Substitutions in a nanobody directed at immunity protein 51

The target was immunity protein 51 of a polymorphic toxin system from Mycobacteriaceae, possibly represented by a single domain. The binder was a 113-residue nanobody. Residues are numbered sequentially along each chain, not by an antibody convention.

Target: MDPFFLDDEDPASVALLLSTGDLTVDAAVEAHGHTPNGDFWTGVAEYLISNYRPDLSDVFEFDPEAGTFAAYGNRDQLLALADLMRPAVTDSDAIGALISTATAAGHEFDD

Starting nanobody: QVQLVESGGGLVQPGRSLRLSCAASGYSISGYYLAWYRQAPGKQRELVASISSSGDAYYADSVKGRFTISRDNGKNTVYLQMNSLKPEDTAVYYCNVPVTPYWGQGTQVTVSS

The site comprised helical target residues, including Leu48, Tyr52, Asp83, Leu84, Pro87, Ala88, Ala94 and Leu98, and a loop bearing Arg53, Pro54 and Asp55. All structures and effects described here are model-based predictions, and none was checked by experiment. Each variant was built on and compared with the incumbent, the best design up to that point, initially the starting nanobody. Residues belong to the binder unless attributed to the target.

1. With Y32L/S50W/P98L, predicted binding suffered severely. In the incumbent, Tyr32 of CDR1 lay against target Arg86 and Pro87, Ser50 of CDR2 grazed target Tyr52 and Arg53, and Pro98 of CDR3 rested on target Tyr52. The variant could not be placed reliably on the target. Two larger side chains near that tyrosine may have crowded it, but the three substitutions could not be separated.

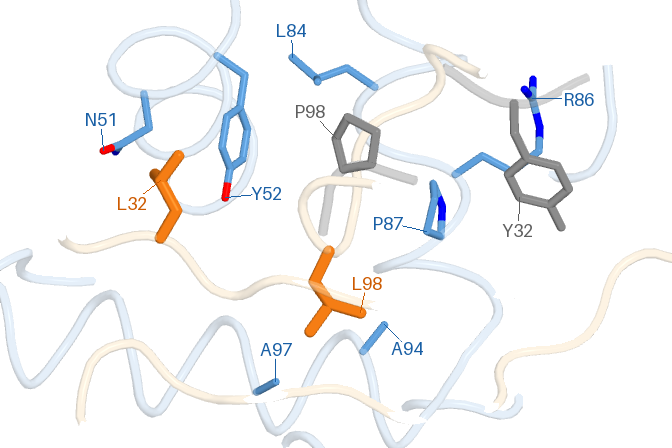
P98L and Y32L near target Tyr52, Arg86 and Pro87, with old side chains in gray, new ones in orange and target residues in blue. Each close-up shows one of several predicted models, with close polar atoms joined by dashes; the text goes by what most predictions agree on, which may be fewer bonds.

2. The predicted effect of S52N/Y102W on binding was detrimental. Asn52 in CDR2 made a hydrogen bond to target Asp83, which serine had only brushed, while Trp102 in CDR3 lost the tyrosine's marginal contact with target Asp91. The binder shifted, gaining contacts around target Asn51, Tyr52 and Pro54. However, it gave up a hydrogen bond from Ser53 to target Asp83, the Asp56 salt bridge to target Arg53, and Val99 packing on target Leu48. These losses apparently outweighed the gains.

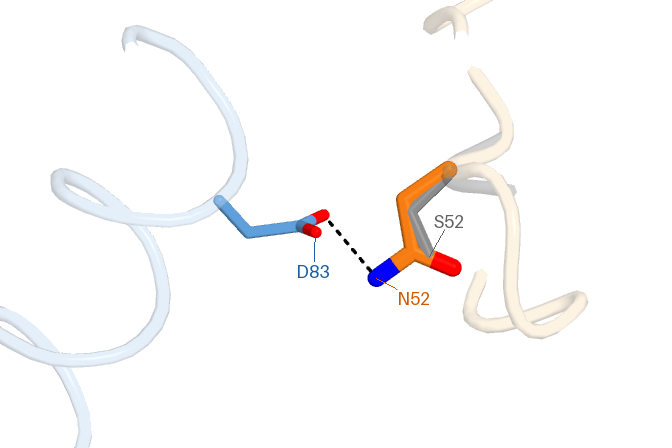
S52N beside target Asp83, with the old binder superimposed on the new pose.

3. Taken as a pair, Y32F/V97P appeared binding-neutral in the model. Phe32 still covered target Pro87 but no longer target Arg86, suggesting that the tyrosine hydroxyl was dispensable. In CDR3, position 97 exchanged a faint contact with target Pro87 for one with target Tyr52, and Val99 lost target Ala88. The incumbent was retained.

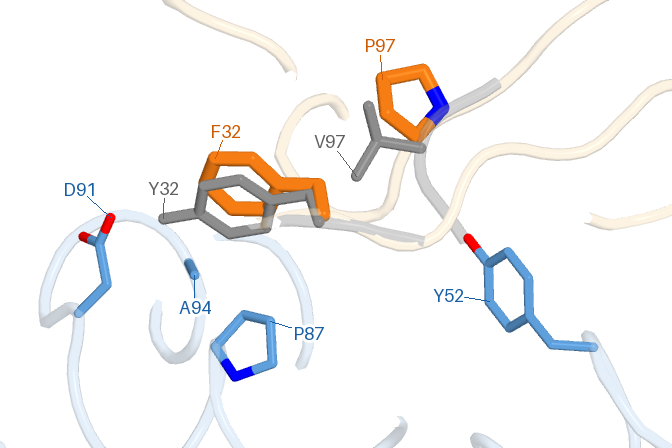
Y32F and V97P near target Tyr52, Pro87 and Asp91, with the old binder superimposed on the new pose.

4. Upon Y33F/S53K, the complex was predicted to form less readily. Tyr33 in CDR1 had hydrogen-bonded to target Arg53 and packed against it and target Ala80, Asp83 and Leu84. Phenylalanine kept most of the packing but, lacking a hydroxyl, lost the bond. Lys53 in CDR2 preserved the backbone bond to target Asp83 but not the serine's side-chain bond, and brought a positive charge close to target Arg86. Either substitution could have been responsible.

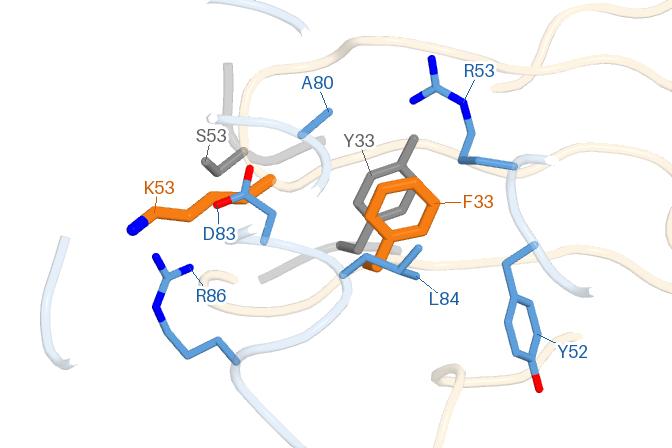
Y33F and S53K with target Arg53, Asp83, Leu84 and Arg86.

5. The substitutions S54G/P98A made the binder a far better predicted partner for the target. Gly54 in CDR2 dropped the serine's slight contact with target Asp83, and Ala98 packed on target Tyr52 as proline had. Elsewhere, Ala35 met target Tyr52, framework Tyr37 bonded to the backbone of target Asn51, and framework Leu47 reached target Pro54. The Asp56 salt bridge and the contact of Val99 with target Pro87 were lost. Smaller, less constrained residues may have let the binder settle around target Tyr52, although variant 2 gained the same contacts, so they are not a full explanation. This variant became the incumbent.

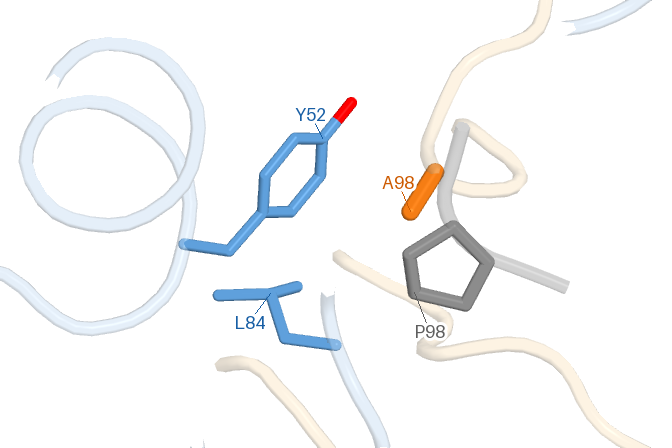
P98A beside target Tyr52 and Leu84.

6. With G31N/V99A, predicted binding was essentially unaffected. Position 31 in CDR1 stayed peripheral, moving from the edge of target Pro87 to that of target Asp83 and Arg86. Val99 had occupied a hydrophobic patch formed by target Leu48, Ala88, Ala94 and Leu98, whereas alanine reached only target Leu48 and Pro87. New packing by Tyr37 on target Tyr52 and Thr100 on target Pro87 may have compensated. The incumbent stood.

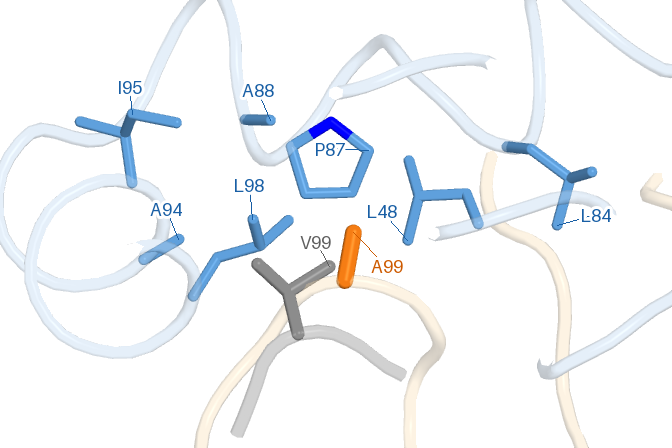
V99A among target Leu48, Pro87, Ala88, Ala94 and Leu98.

7. The computed effect of G54Y/P101A on binding was favorable. Tyr54 packed against target Asp83, where glycine had made no lasting contact. Ala101 in CDR3 kept only a trace of the proline's contact with target Ala97, and Val99 regained target Pro87. The gain could have come from the added aromatic surface, from relaxing CDR3, or from both. The two substitutions were carried forward.

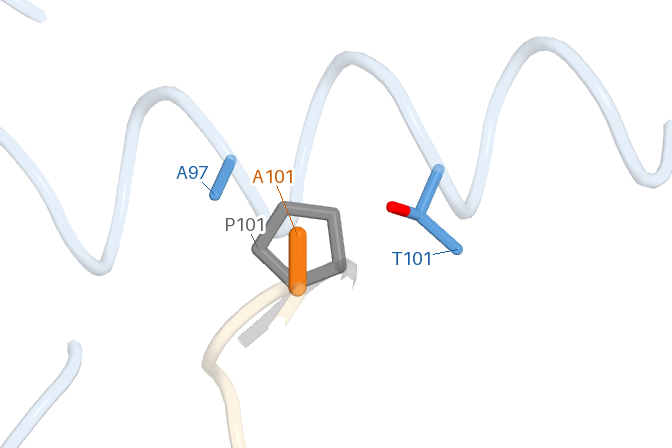
P101A near target Ala97 and Thr101.

8. Taken together, Y32H/S50D/S52W appeared to disfavor predicted binding strongly. In the incumbent, Tyr32 covered target Pro87, Ser50 donated a hydrogen bond to the backbone of target Tyr52, and Ser52 sat at the edge of target Asp83. No dependable model of the new complex emerged. A charged aspartate cannot donate the serine's bond, and tryptophan needs much more room, but these remained only possible causes.

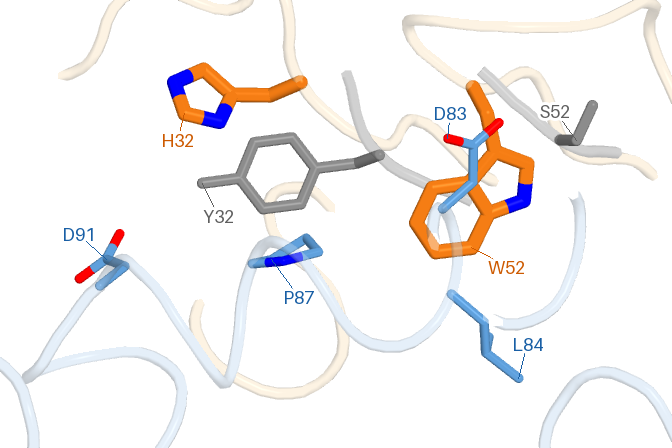
S52W and Y32H near target Asp83, Leu84 and Pro87.

9. Upon S52N/A98L, the complex was predicted to form far less readily. Asn52 again bonded to target Asp83, and Leu98 added target Leu48 to the alanine's contact with target Tyr52. Yet Ser53 lost both hydrogen bonds to target Asp83, and Tyr33 no longer packed on that residue. As in variant 2, the asparagine's bond seemed to come at the expense of Ser53, and the bulkier leucine may have added to the displacement.

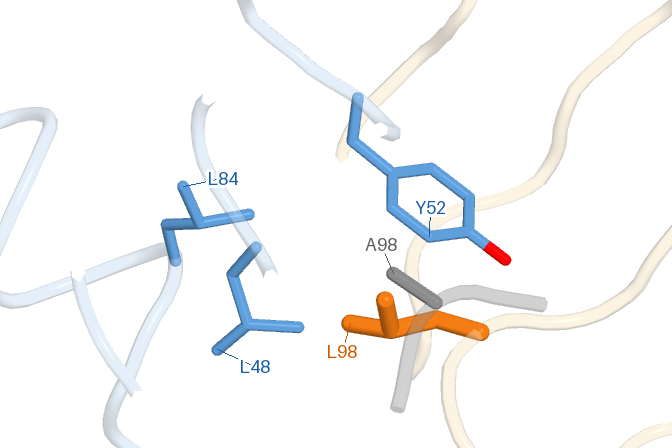
A98L with target Leu48, Tyr52 and Leu84.

10. The substitutions G31N/S50Y/Y58H made predicted binding much worse. Previously, the Gly31 backbone bonded to target Arg86, Ser50 bonded to the backbone of target Tyr52, and Tyr58 in CDR2 lay across target Arg53, Pro54 and Asp55. The variant's position on the target was left uncertain. Because G31N had been tolerated in variant 6, the other two substitutions were likelier causes. All three replacements of Ser50, each larger than serine, had coincided with an unresolved complex.

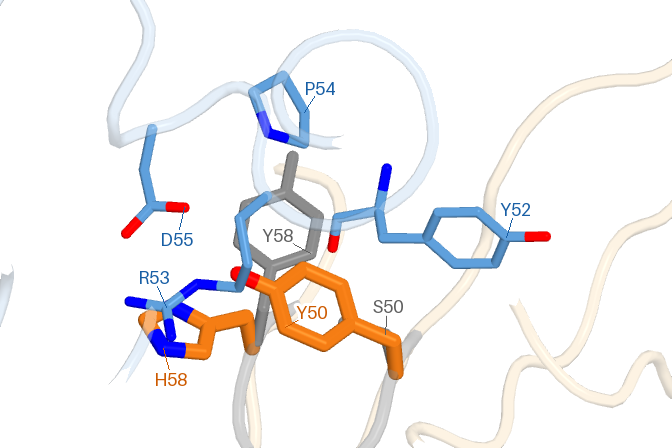
Y58H and S50Y near target Tyr52, Arg53, Pro54 and Asp55, with the variant superimposed on the earlier design's pose.

11. With S28T/L34V/T100V, predicted binding improved. Positions 28 and 34 in CDR1 had no persistent contact with the target before or after. In CDR3, Val100 packed on target Ala94, whereas threonine had found no stable partner, and Ala101 now met target Thr101. Exchanging a hydroxyl for a methyl group plausibly suited this nonpolar surface, though indirect effects from CDR1 could not be excluded. The variant became the incumbent.

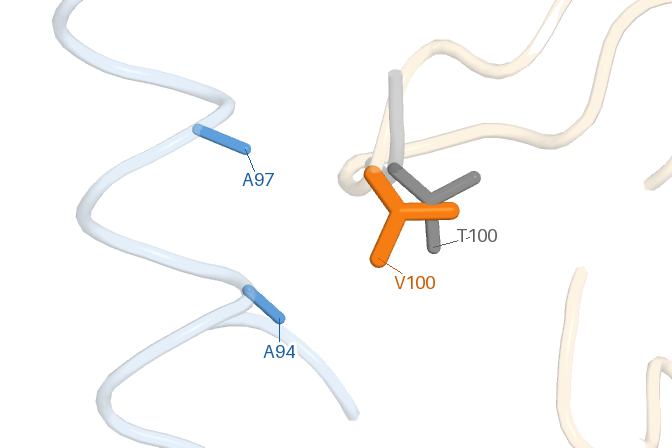
T100V beside target Ala94 and Ala97.

12. The predicted effect of Y58W/V99H on binding was strongly detrimental. Trp58 kept the tyrosine's packing and added a hydrogen bond to target Asp55. His99 kept the valine's hydrophobic neighbors and bonded to the backbone of target Leu84. Meanwhile, the Asp56 salt bridge, which the incumbent had recovered, was lost, as was packing of Asn96 on target Tyr52 and Val100 on target Ala94. The larger rings may have disturbed the surrounding fit, and partly burying a polar histidine may have cost more than its bond returned.

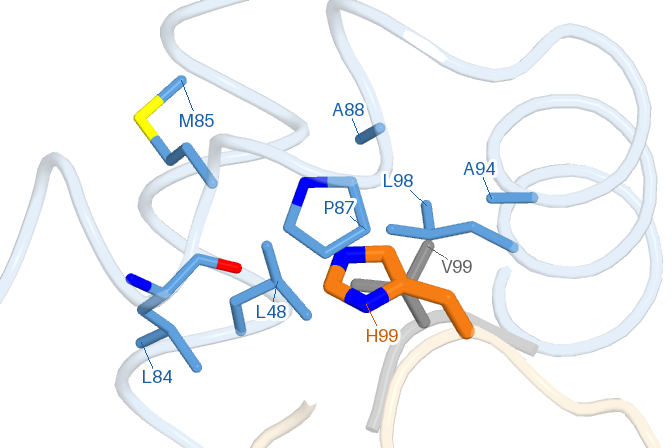
V99H among target Leu48, Leu84, Pro87, Ala88, Ala94 and Leu98.

13. Taken as a set, N96V/A98Y/V99A appeared to disfavor binding heavily in the model. In CDR3, Asn96 had both packed against and hydrogen-bonded to target Tyr52, which valine scarcely reached. Tyr98 took over part of the patch held by Val99 and bonded to the backbone of target Leu84 and Ala88. Residues 98 and 99 both made backbone bonds to target Tyr52, but the Asp56 salt bridge and the contacts of Val100 and Ala101 disappeared. Since V99A had been tolerated in variant 6, the substitutions at 96 and 98 were more likely to have driven this rearrangement.

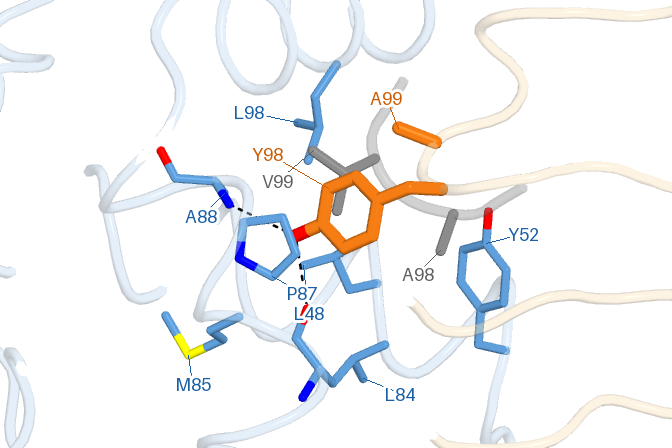
V99A and A98Y near target Leu48, Tyr52, Leu84, Pro87 and Ala88.

14. Upon S53H/A98F/V99L, the modelled complex formed much less readily. His53 lost both of the serine's bonds to target Asp83. Phe98 exchanged packing on target Tyr52 for a backbone bond, and Leu99 largely left the hydrophobic patch. Tyr33, Asn96 and Val100 also lost packing, which gains such as a bond from Tyr32 to target Asp91 did not offset. Hydrophobicity alone thus seemed insufficient in CDR3 without the appropriate size.

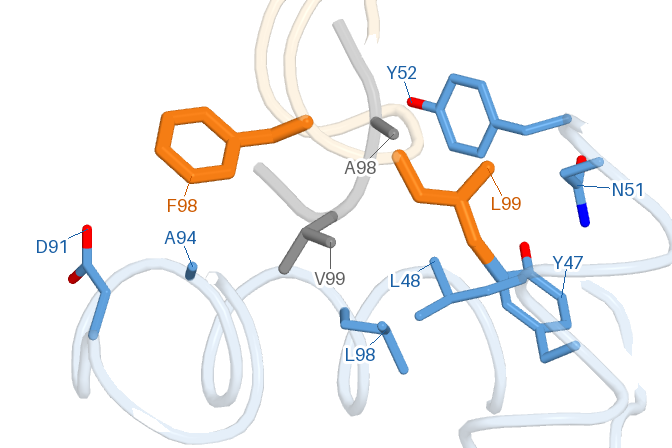
V99L and A98F near target Leu48, Tyr52, Ala94 and Leu98.

15. The substitutions G31K/Y58R/A101I left the nanobody predicted to bind far worse. Lys31 only skimmed target Pro87, as glycine had, and Ile101 kept the alanine's contact with target Thr101. Arg58 lost the tyrosine's packing on target Pro54 and Asp55 and placed its charge beside target Arg53. Ser53 also lost its backbone bond to target Asp83. Repulsion between the arginines and reduced coverage of the loop offered the simplest explanation.

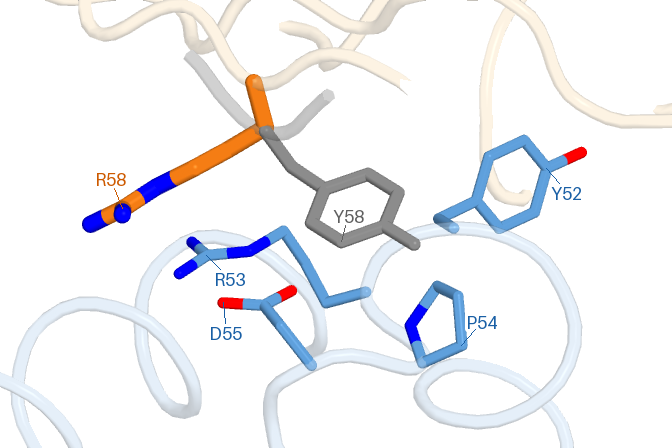
Y58R with target Arg53, Pro54 and Asp55.

16. With Y33N/A35Y/A98L, predicted binding suffered greatly. Tyr33 had bonded to target Arg53 and spanned it and target Asp83 and Leu84, while Ala35 in CDR1 and Ala98 both packed on target Tyr52. The variant yielded no trustworthy binding arrangement. Asparagine was probably too short to replace the ring, and enlarging both alanines may have left no room for the target tyrosine.

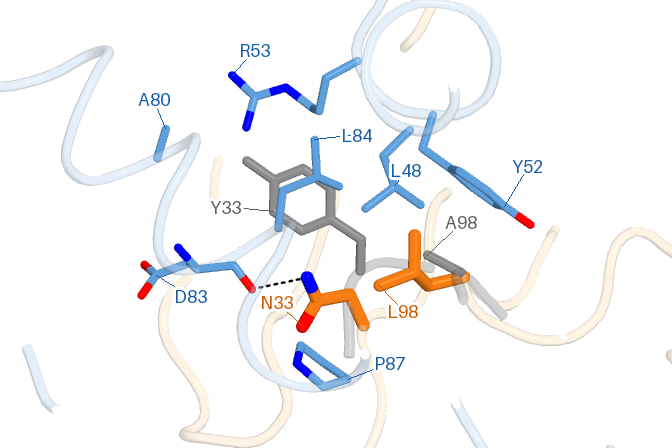
Y33N and A98L near target Tyr52, Arg53, Asp83 and Leu84.

17. The computed effect of Y58H/V99Y on binding was detrimental. His58 hydrogen-bonded to target Arg53 but no longer covered target Pro54 and Asp55. Tyr99 retained the valine's contacts and bonded to the backbone of target Leu84. The Ser53 backbone bond, the Asp56 salt bridge and Val100 packing were all lost. As in variant 12, new hydrogen bonds apparently failed to repay the disturbance of established contacts.

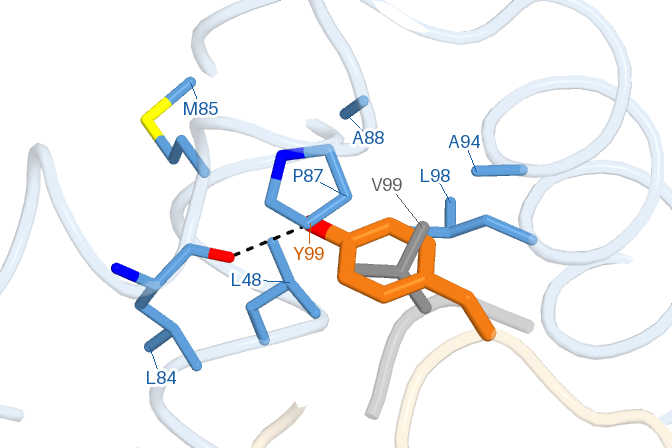
V99Y among target Leu48, Leu84, Pro87, Ala88, Ala94 and Leu98.

The best design overall was variant 11, which differed from the start by S28T/L34V/S54Y/P98A/T100V/P101A. It was predicted to bind far better than the starting nanobody, and its interface was modelled with confidence.

Final nanobody: QVQLVESGGGLVQPGRSLRLSCAASGYTISGYYVAWYRQAPGKQRELVASISSYGDAYYADSVKGRFTISRDNGKNTVYLQMNSLKPEDTAVYYCNVAVVAYWGQGTQVTVSS

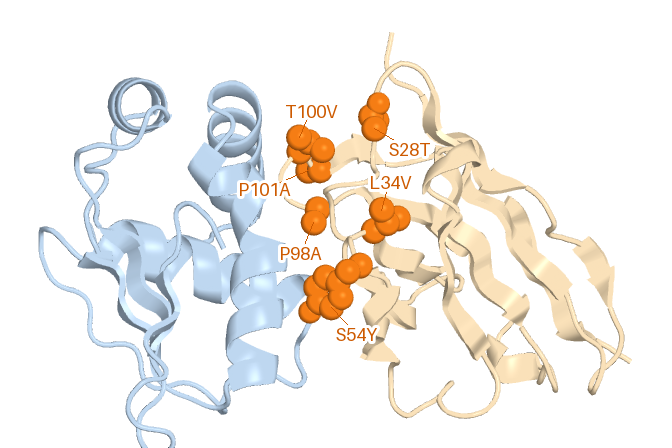
The whole final complex, with the target in pale blue, the binder in pale orange and side chains that differ from the start as orange spheres.

Because substitutions were always made in groups, preferences at single positions remain inferences. The predictions favored a close fit around target Tyr52, with small Ala35, Ser50 and Ala98, a hydrogen bond from Asn96, and framework Tyr37 and Leu47 alongside. At target Asp83 they favored Ser53 with both of its bonds, flanked by a small Ser52 and an aromatic Tyr54. Target Arg53 and its loop were best matched by the hydroxyl and ring of Tyr33, the negative charge of Asp56 and the flat face of Tyr58. The hydrophobic patch suited compact nonpolar residues, namely Val99 (with alanine tolerated), Val100 and Ala101, with an aromatic residue at 32 over target Pro87.

The predictions argued against bulk at positions 50, 52, 98 and 99, positive charge near target Arg53 or Arg86, and new hydrogen bonds obtained by displacing existing contacts.